# Fitting a minibinder to a thioredoxin-like protein

A tryptophan on a surface helix is the landmark of this site, with charged side chains and a proline-rich loop nearby. The target is a thioredoxin-like fold domain-containing protein from a Pseudomonadota bacterium, possibly just one domain of it. Every structure and binding outcome here is computed, not measured.

Target: MKITIIGVVPPCPRCQRIYDLTIEAVNELGAKAEIKKIAYDSDEAKQFGRVGTAHDIAEWAQIDIDWRKIWDIATEGWSPELDELMMPCKQRAGIEGWLMTPVLLLDDTVAAMGYVPDKEYIKTAIKKHLQKGAHNA

Starting binder, 78 residues: NVSAAEFKEKLEEAAAEAKDKRDAARRFYDIMTKDAPRSVLSELMNRLESAITGPPKVVADSLISFVEESAEKRKAFN

Predicted complex (target, then binder):
């Protein structure tokens, strides 16, 4: 299977964290998968839809985000609080049909976007995707 | 609007004067939101986020690299 992560290049803390967790999930499952990272603003990413970062979405939809607090936290890397502070952007992207980085795709299906899921979520999503493919075969 | 050269000088000064990474990030954010053209602000925010865990000079150099790209390719700065 192919696993695609759409994110910021060079990676931001959230994009780096989801990539690392996805590698761990694939390894722990013993799954045969190719993991690819692509830039959110690349032509390749655009084939999946309108993709933006939290900053893009806040500008597109005029969402008031506490960027100063986000930067204070982000100096230490990713944390769940960082995702919580960006949650209004993620929610708006869902309503508008936009994709928000980081985007986790399993073969072309969005499994998660706009936050860093825990490793067990990623493992479960991969298992379900592989079972669905096996049933359809 | 400020020139690309003036914007770069502000970033370099902020990195040199910052007490720590958090102080540097706040200074960079203030400079970007005050002086950067709106057309490139989101991309500057992304560059800041990508470099934000590094030393202030490394962060500033990453932002400056983008400013140079933007000035040349997009005529975003005067």
């Amino acid at each position: 299977m192919k696993i695609t992560i759409i994110g910021v290049v060079p990676p931001c803390p959230r994009c780096q964290r989801i990539y690392d967790l996805t590698i761990e999930a694939v390894n722990e499952l013993g799954a045969k998968a190719e993991i690819k990272k692509i830039a959110y603003d690349s032509d390749e990413a655009k084939q999946f839809g309108r993709v933006g970062t939290a900053h893009d979405i806040a500008e597109w939809a005029q969402i008031d985000i506490d960027w100063r607090k986000i930067w204070d936290i982000a100096t230490e890397g990713w944390s769940p609080e960082l995702d919580e502070l960006m949650m209004p952007c993620k929610q708006r992207a869902g309503i508008e049909g936009w994709l928000m980085t980081p985007v986790l795709l399993l073969d072309d299906t969005v499994a998660a976007m706009g936050y860093v899921p825990d490793k067990e979520y990623i493992k479960t999503a991969i298992k379900k995707h592989l079972q669905k493919g096996a049933h359809n075969a | 609007n400020v020139s690309a050269a003036e914007f770069k000088e502000k970033l370099e000064e902020a990195a040199a004067e910052a007490k720590d990474k958090r102080d540097a990030a706040r200074r960079f954010y203030d400079i970007m939101t005050k002086d950067a053209p709106r057309s490139v602000l989101s991309e500057l925010m992304n560059r800041l986020e990508s470099a934000i865990t590094g030393p202030p000079k490394v962060v500033a150099d990453s932002l400056i690299s983008f400013v140079e790209e933007s000035a040349e390719k997009r005529k975003a700065f005067n």

All mutations are in the binder. Each variant is made from and compared with the template, the best design up to that point.

## The third helix and the loop before it

With valine in place of Ser50, does predicted binding retain, exceed or fall short of the template's level? It falls short. Serine rests against the target's Pro10 and hydrogen-bonds to its backbone. Valine lacks the hydroxyl for that bond, and no reliable complex emerges.

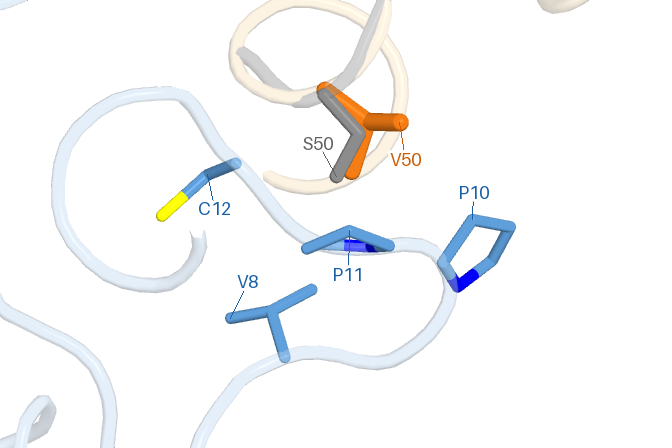
Valine in place of Ser50 beside the target's Pro10 and Cys12, with the old side chain gray, the new one orange and target residues blue. Dashes in these pictures mark polar contacts in a single prediction; the discussion ignores those that don't recur across predictions.

Is a variant with lysine in place of Arg38 and asparagine in place of Met45 likely to gain or lose affinity? It is predicted to lose heavily. Arg38 pairs with the target's Glu59, while Met45 lies against its His55 and Trp71. Lysine keeps the charge, whereas polar asparagine seems a poor cover for rings, but the docking is too uncertain to assign blame.

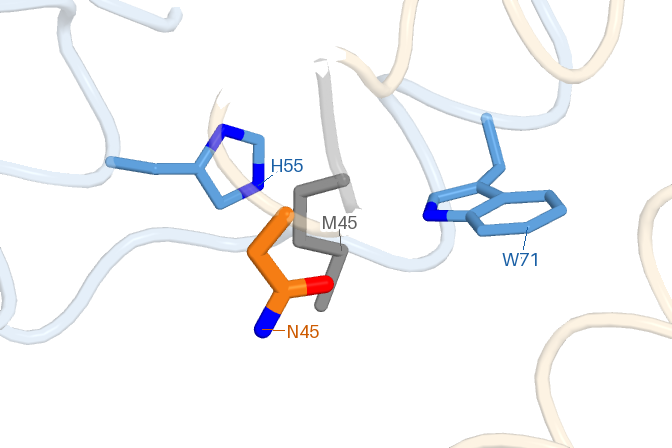
Asparagine in place of Met45, with the target's His55 and Trp71.

## The Asp72 edge and the Cys12 loop

Would lysine in place of Arg22 make the binder hold on more firmly? Yes, the model says. Both residues hydrogen-bond to the backbone of the target's Asp72, but lysine leans on Thr75 where arginine leans on Asp72. The slimmer side chain may fit this edge better, and it enters the template.

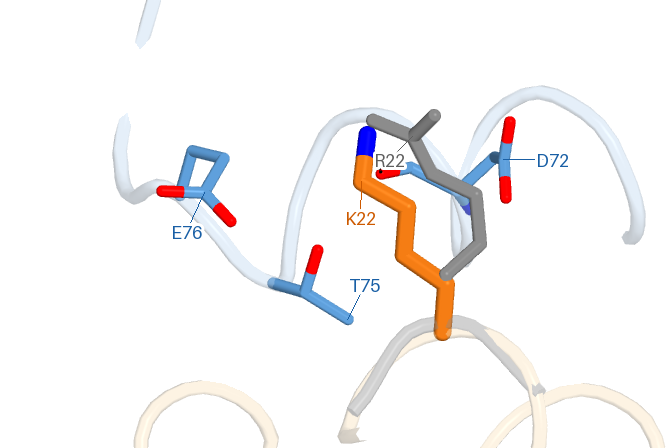
Lysine in place of Arg22, with the target's Asp72 and Thr75.

How does predicted binding compare with glutamate in place of Asn46 and leucine in place of Ser50? It falls far short. Asn46 hydrogen-bonds to the target's Tyr40 and Thr53, and Ser50 to the Pro10 backbone. Two compact polar residues go at once, and the variant finds no dependable placement.

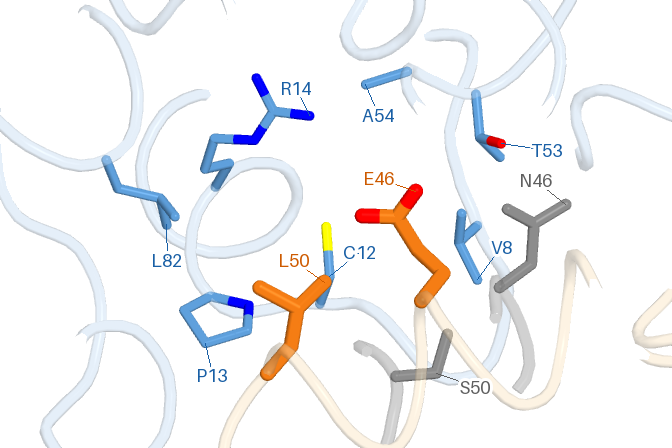
Glutamate in place of Asn46 and leucine in place of Ser50, near the target's Val8, Cys12 and Thr53.

Should affinity rise or fall with valine in place of Leu48 and methionine in place of Ser50? A steep fall is expected. Valine still meets the target's Trp71, and methionine reaches Val8 and Pro10. However, serine's hydrogen bond disappears, as do the binder's Arg38 salt bridge and Glu49's contact with Trp71. The added nonpolar contact apparently cannot compensate.

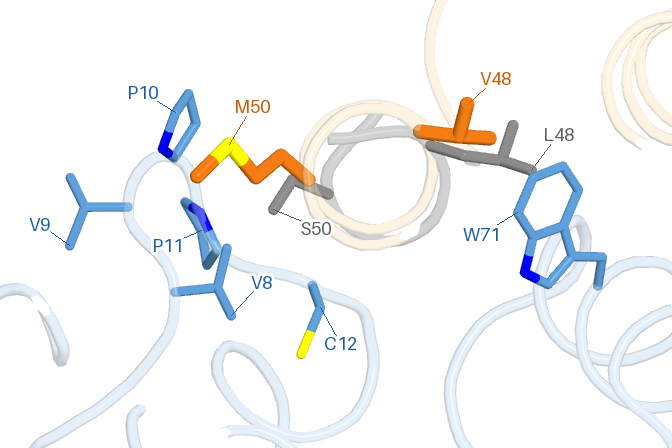
Methionine in place of Ser50 and valine in place of Leu48, with the target's Val8, Pro10 and Trp71.

Would tyrosine in place of Arg26 tighten the grip? No, the predicted grip loosens. Tyrosine lies against the target's Arg68 and Asp72 and hydrogen-bonds to the latter, but gives up arginine's salt bridge there. The binder's Arg38 also parts from the target's Glu59, so lost charge pairing may be the cost.

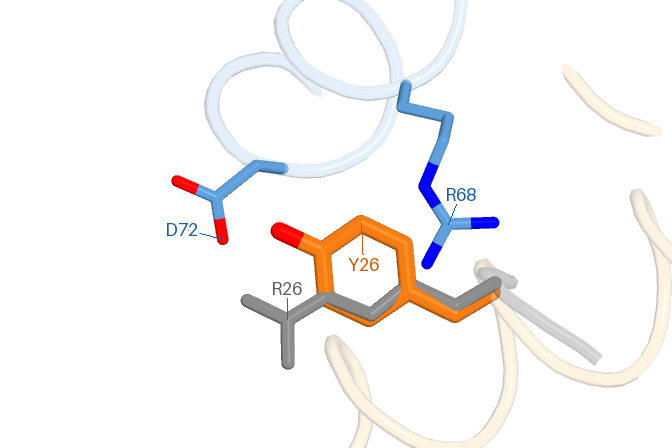
Tyrosine in place of Arg26, with the target's Arg68 and Asp72.

Does a variant with asparagine in place of Arg38 and arginine in place of Glu49 match the template? Its computed binding falls far short. The salt bridges to the target's Glu59 and Arg14 both vanish, along with hydrogen bonds to its His55 and Thr53. The new arginine still touches the target's Cys12 and Trp71, but a positive charge near Arg14 is probably unwelcome.

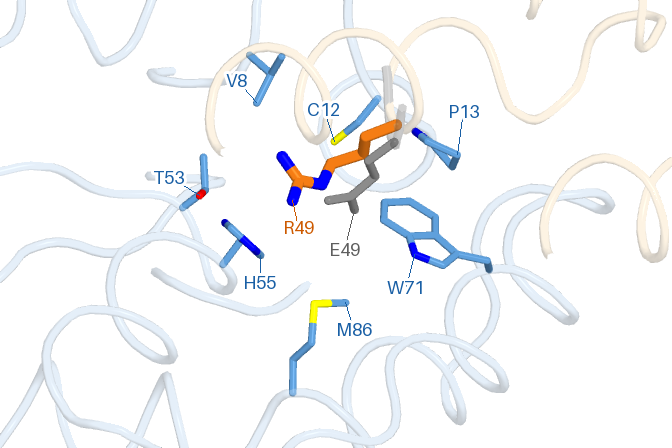
Arginine in place of Glu49, with the target's Cys12, His55 and Trp71.

## The Trp71 helix

Is histidine in place of Tyr29 likely to gain or lose affinity? A gain is predicted, and the mutation is kept. Tyrosine spreads across the target's Trp67, Arg68 and Trp71. Histidine leaves Arg68, stays against both tryptophans and adds a hydrogen bond to Trp71, suggesting that a small polar ring suits this spot.

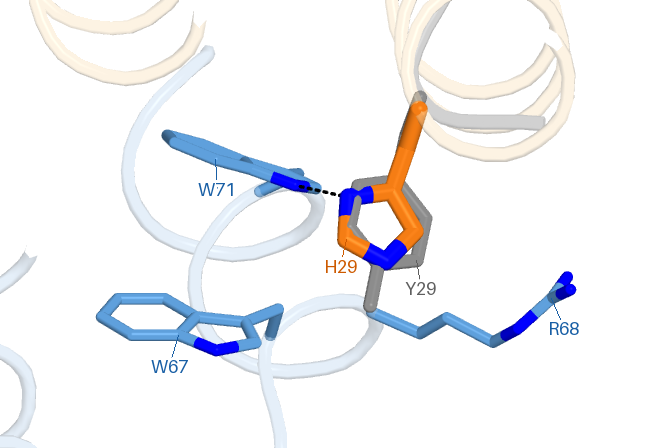
Histidine in place of Tyr29, with the target's Trp67, Arg68 and Trp71.

With histidine in place of Arg26 and valine in place of Ile52, would the binder hold more firmly? Yes, in the prediction, and both join the template. Histidine trades the salt bridge for hydrogen bonds to the target's Arg68 and Asp72, and nestles against Arg68 and Trp71. Valine keeps the target's Ala74 and Thr75 but releases Trp71, which the binder's Ala25 now touches. The binder's Asp30 loses its salt bridge to Arg68. Neither mutation can be credited alone.

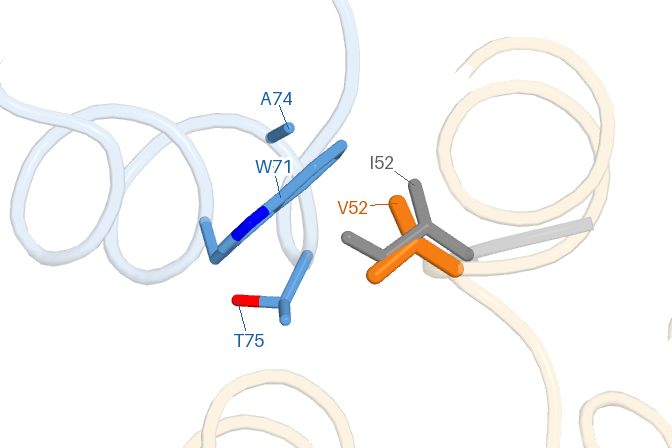
Valine in place of Ile52, with the target's Trp71, Ala74 and Thr75.

Where does modelled binding stand with tryptophan in place of Lys22 and arginine in place of Asn46? Far below the template's, with no trustworthy complex. Lys22 lies along the target's Asp72 and Thr75, while Asn46 hydrogen-bonds to its Tyr40 and Thr53. Either bulkier replacement could crowd the interface.

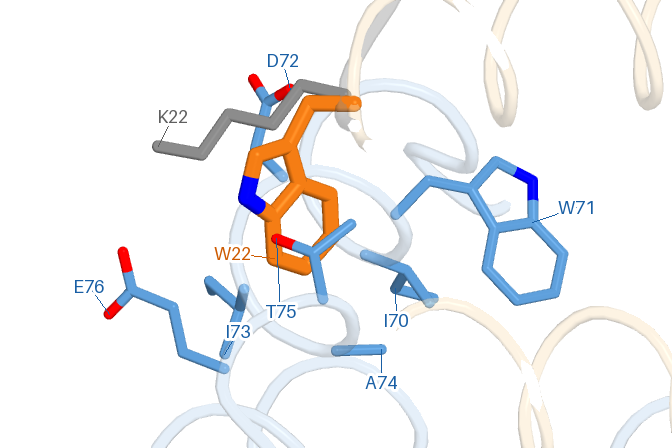
Tryptophan in place of Lys22, laid onto the earlier design's pose near the target's Asp72 and Thr75.

## From Cys12 across to Trp67

Is affinity likely to grow or shrink with proline in place of Leu48 and glutamine in place of Glu49? It is expected to shrink sharply, and the binder does not dock convincingly. Leu48 covers the target's Trp71, and Glu49 pairs with its Arg14. Glutamine removes that charge, while proline may disrupt the helix carrying both positions.

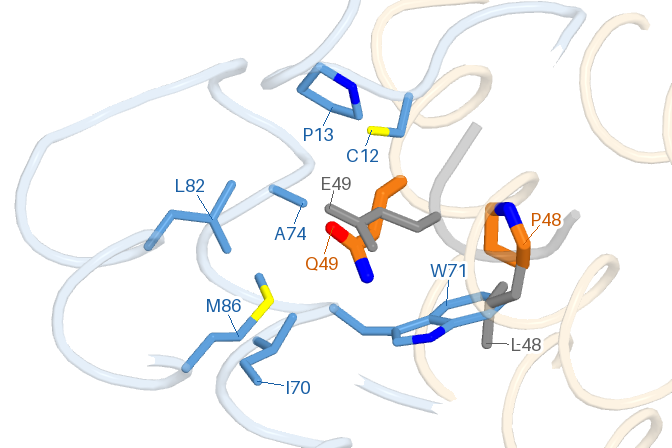
Glutamine in place of Glu49 and proline in place of Leu48, near the target's Cys12 and Trp71.

Would tryptophan in place of Arg47 and aspartate in place of Glu49 give a firmer hold? No, a much weaker one is predicted. Tryptophan presses on the target's Pro10, which arginine only grazes. The shorter aspartate keeps the hydrogen bond to the target's His55 and contact with Trp71, but loses Cys12, Pro13 and the Arg14 salt bridge. Either mutation could be responsible.

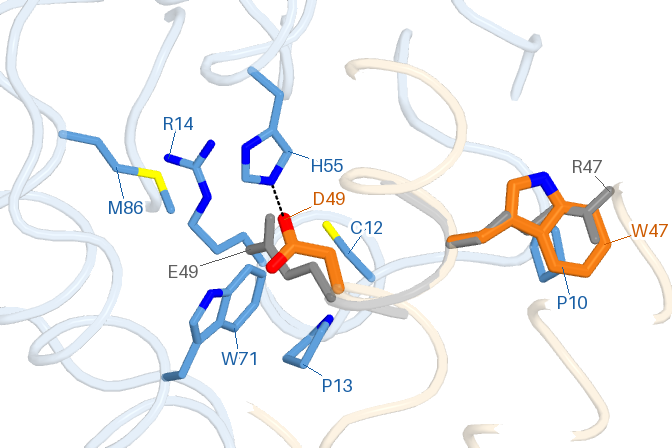
Aspartate in place of Glu49 and tryptophan in place of Arg47, with the target's Pro10, Arg14 and His55.

Does leucine in place of His29 retain the template's predicted binding? It falls far short. Leucine touches the target's Trp67, Arg68 and Trp71 but cannot hydrogen-bond to Trp71, and the binder's His26 slips off that ring. Asp30 on the binder regains its salt bridge, yet this position seems to need histidine's polar ring more than nonpolar bulk.

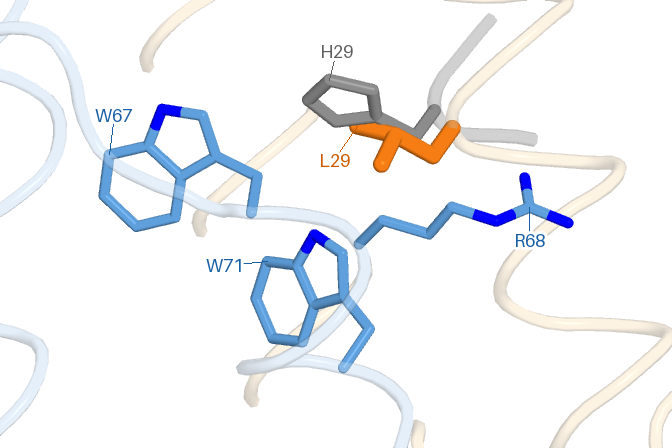
Leucine in place of His29, with the target's Trp67, Arg68 and Trp71.

Is a variant with aspartate in place of Glu49 and leucine in place of Arg74 likely to gain or lose affinity? Neither: predicted affinity roughly holds, and the template stays. The binder's position 74 makes no lasting target contact either way. Aspartate again misses the target's Arg14 but keeps His55, Trp71 and, this time, Cys12. The salt bridge therefore looks dispensable, casting suspicion on Trp47 in the earlier pairing.

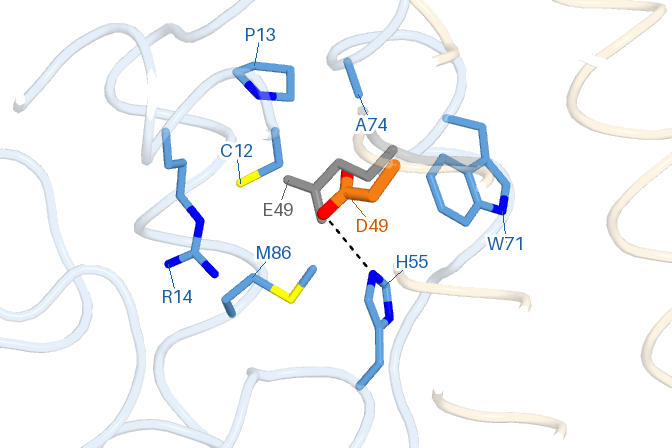
Aspartate in place of Glu49, with the target's Cys12, Arg14, His55 and Trp71.

## Around Trp71 and Thr75

Would the binder hold more firmly with glycine in place of Ala15 and alanine in place of Lys22? Yes, by computation, and both are carried forward. Position 15 has no stable target contact, and alanine only brushes the target's Asp72 and Thr75, where lysine packs. Meanwhile the binder's Asp30 pairs with the target's Arg68 and Ser50 settles against Pro10, hinting at a small shift in seating.

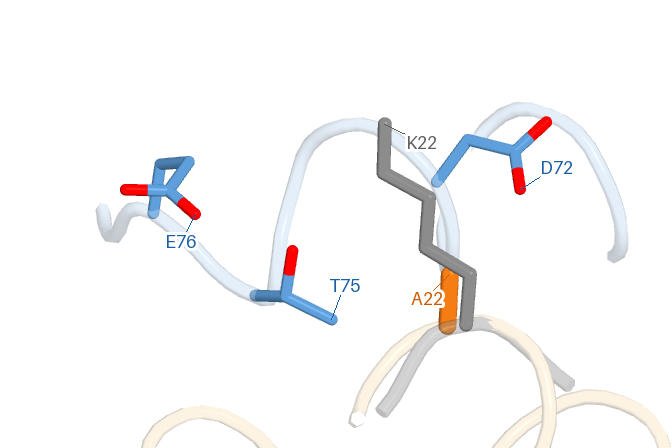
Alanine in place of Lys22, with the target's Asp72 and Thr75.

How does predicted binding compare with serine in place of Ala25 and methionine in place of Leu41? It falls short. Serine touches the target's Trp71 as alanine does, and methionine loses leucine's faint contact with its Glu59. A hydroxyl against the ring may be unfavorable, but the contacts offer no clear explanation.

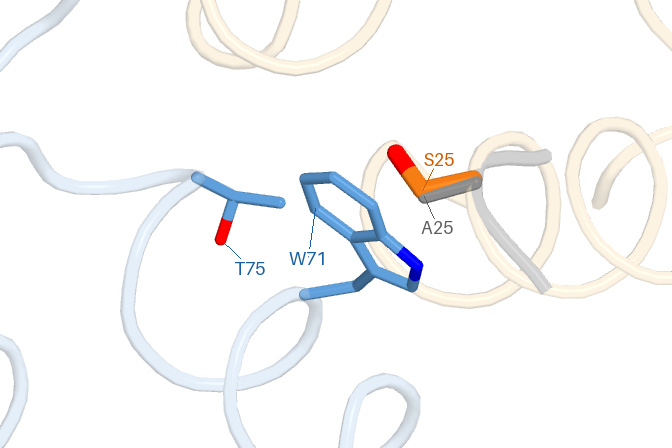
Serine in place of Ala25, with the target's Trp71 and Thr75.

Should affinity rise or fall with methionine in place of Leu48 and serine in place of the binder's Thr53? A fall is expected. The new residues keep their respective partners, the target's Trp71 and Thr75. The binder's Glu49 gains contact with the target's Pro13, but His26 loses Trp71, which may matter more.

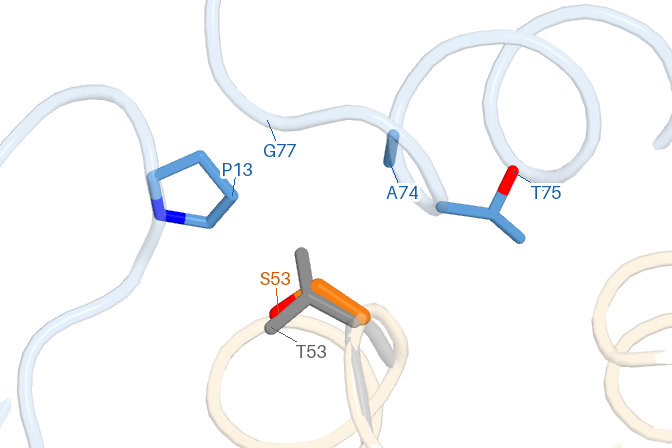
Serine in place of the binder's Thr53, with the target's Ala74 and Thr75.

Would tyrosine in place of His26 strengthen the hold? No, the modelled hold is far weaker, with no credible docked arrangement. Histidine fits against the target's Arg68 and Trp71 while hydrogen-bonding to the Arg68 backbone and Asp72. The longer tyrosine probably cannot reproduce that geometry.

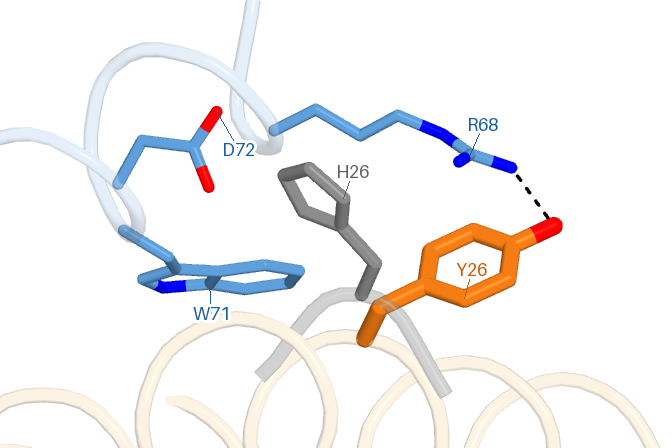
Tyrosine in place of His26, with the target's Arg68, Trp71 and Asp72.

With lysine in place of Ala22, does predicted binding retain, exceed or fall short of the template's level? It falls short. Lysine restores packing against the target's Asp72 and Thr75, but the binder's His26 loses contact with Trp71. Because Gly15 stays, this variant isolates a benefit of alanine, perhaps that it leaves His26 room to settle.

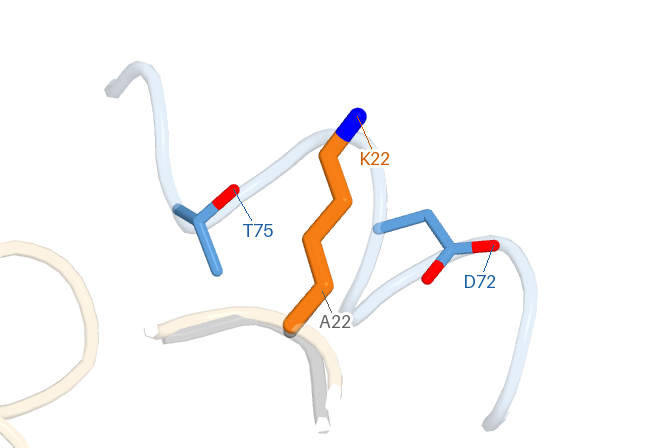
Lysine in place of Ala22, with the target's Asp72 and Thr75.

## What this target wants

The best design carries Gly15, Ala22, His26, His29 and Val52. It has a confidently modelled interface and is predicted to bind far better than the starting binder.

Final binder: NVSAAEFKEKLEEAGAEAKDKADAAHRFHDIMTKDAPRSVLSELMNRLESAVTGPPKVVADSLISFVEESAEKRKAFN

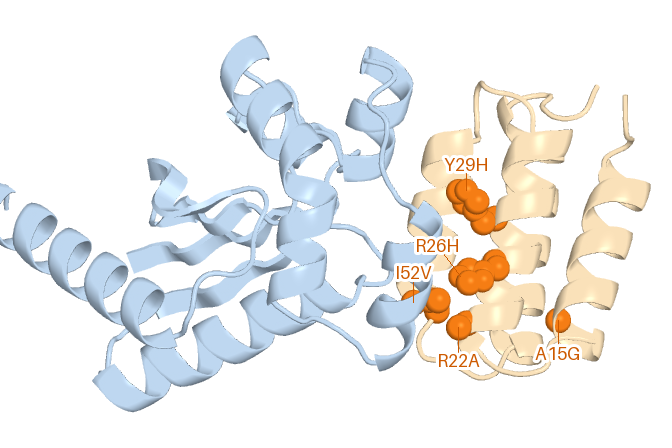
The final complex, with the target pale blue, the binder pale orange and side chains that differ from the start as orange spheres.

The predictions favor surrounding the target's Trp71 with compact polar rings and nonpolar side chains. Histidines at binder positions 26 and 29 combine packing with hydrogen bonds, while Ala25, Met45 and Leu48 complete the cover. Beside the target's Thr75, they favor a small residue at binder position 22, and the best design has valine at 52.

Elsewhere, the favored designs keep the binder's Asn46 for the target's Tyr40 and Thr53, Ser50 for the Pro10 backbone, and Arg38 opposite Glu59. They also keep an acid at binder position 49, where aspartate can apparently stand in for glutamate. Apart from Ser50, these preferences rest on paired mutations and are less certain.

The predictions argue against tyrosine at binder position 26, leucine at 29, long side chains at 22 and hydrophobic residues at 50. More tentatively, they discourage proline at 48, tryptophan at 47 and a positive charge at 49.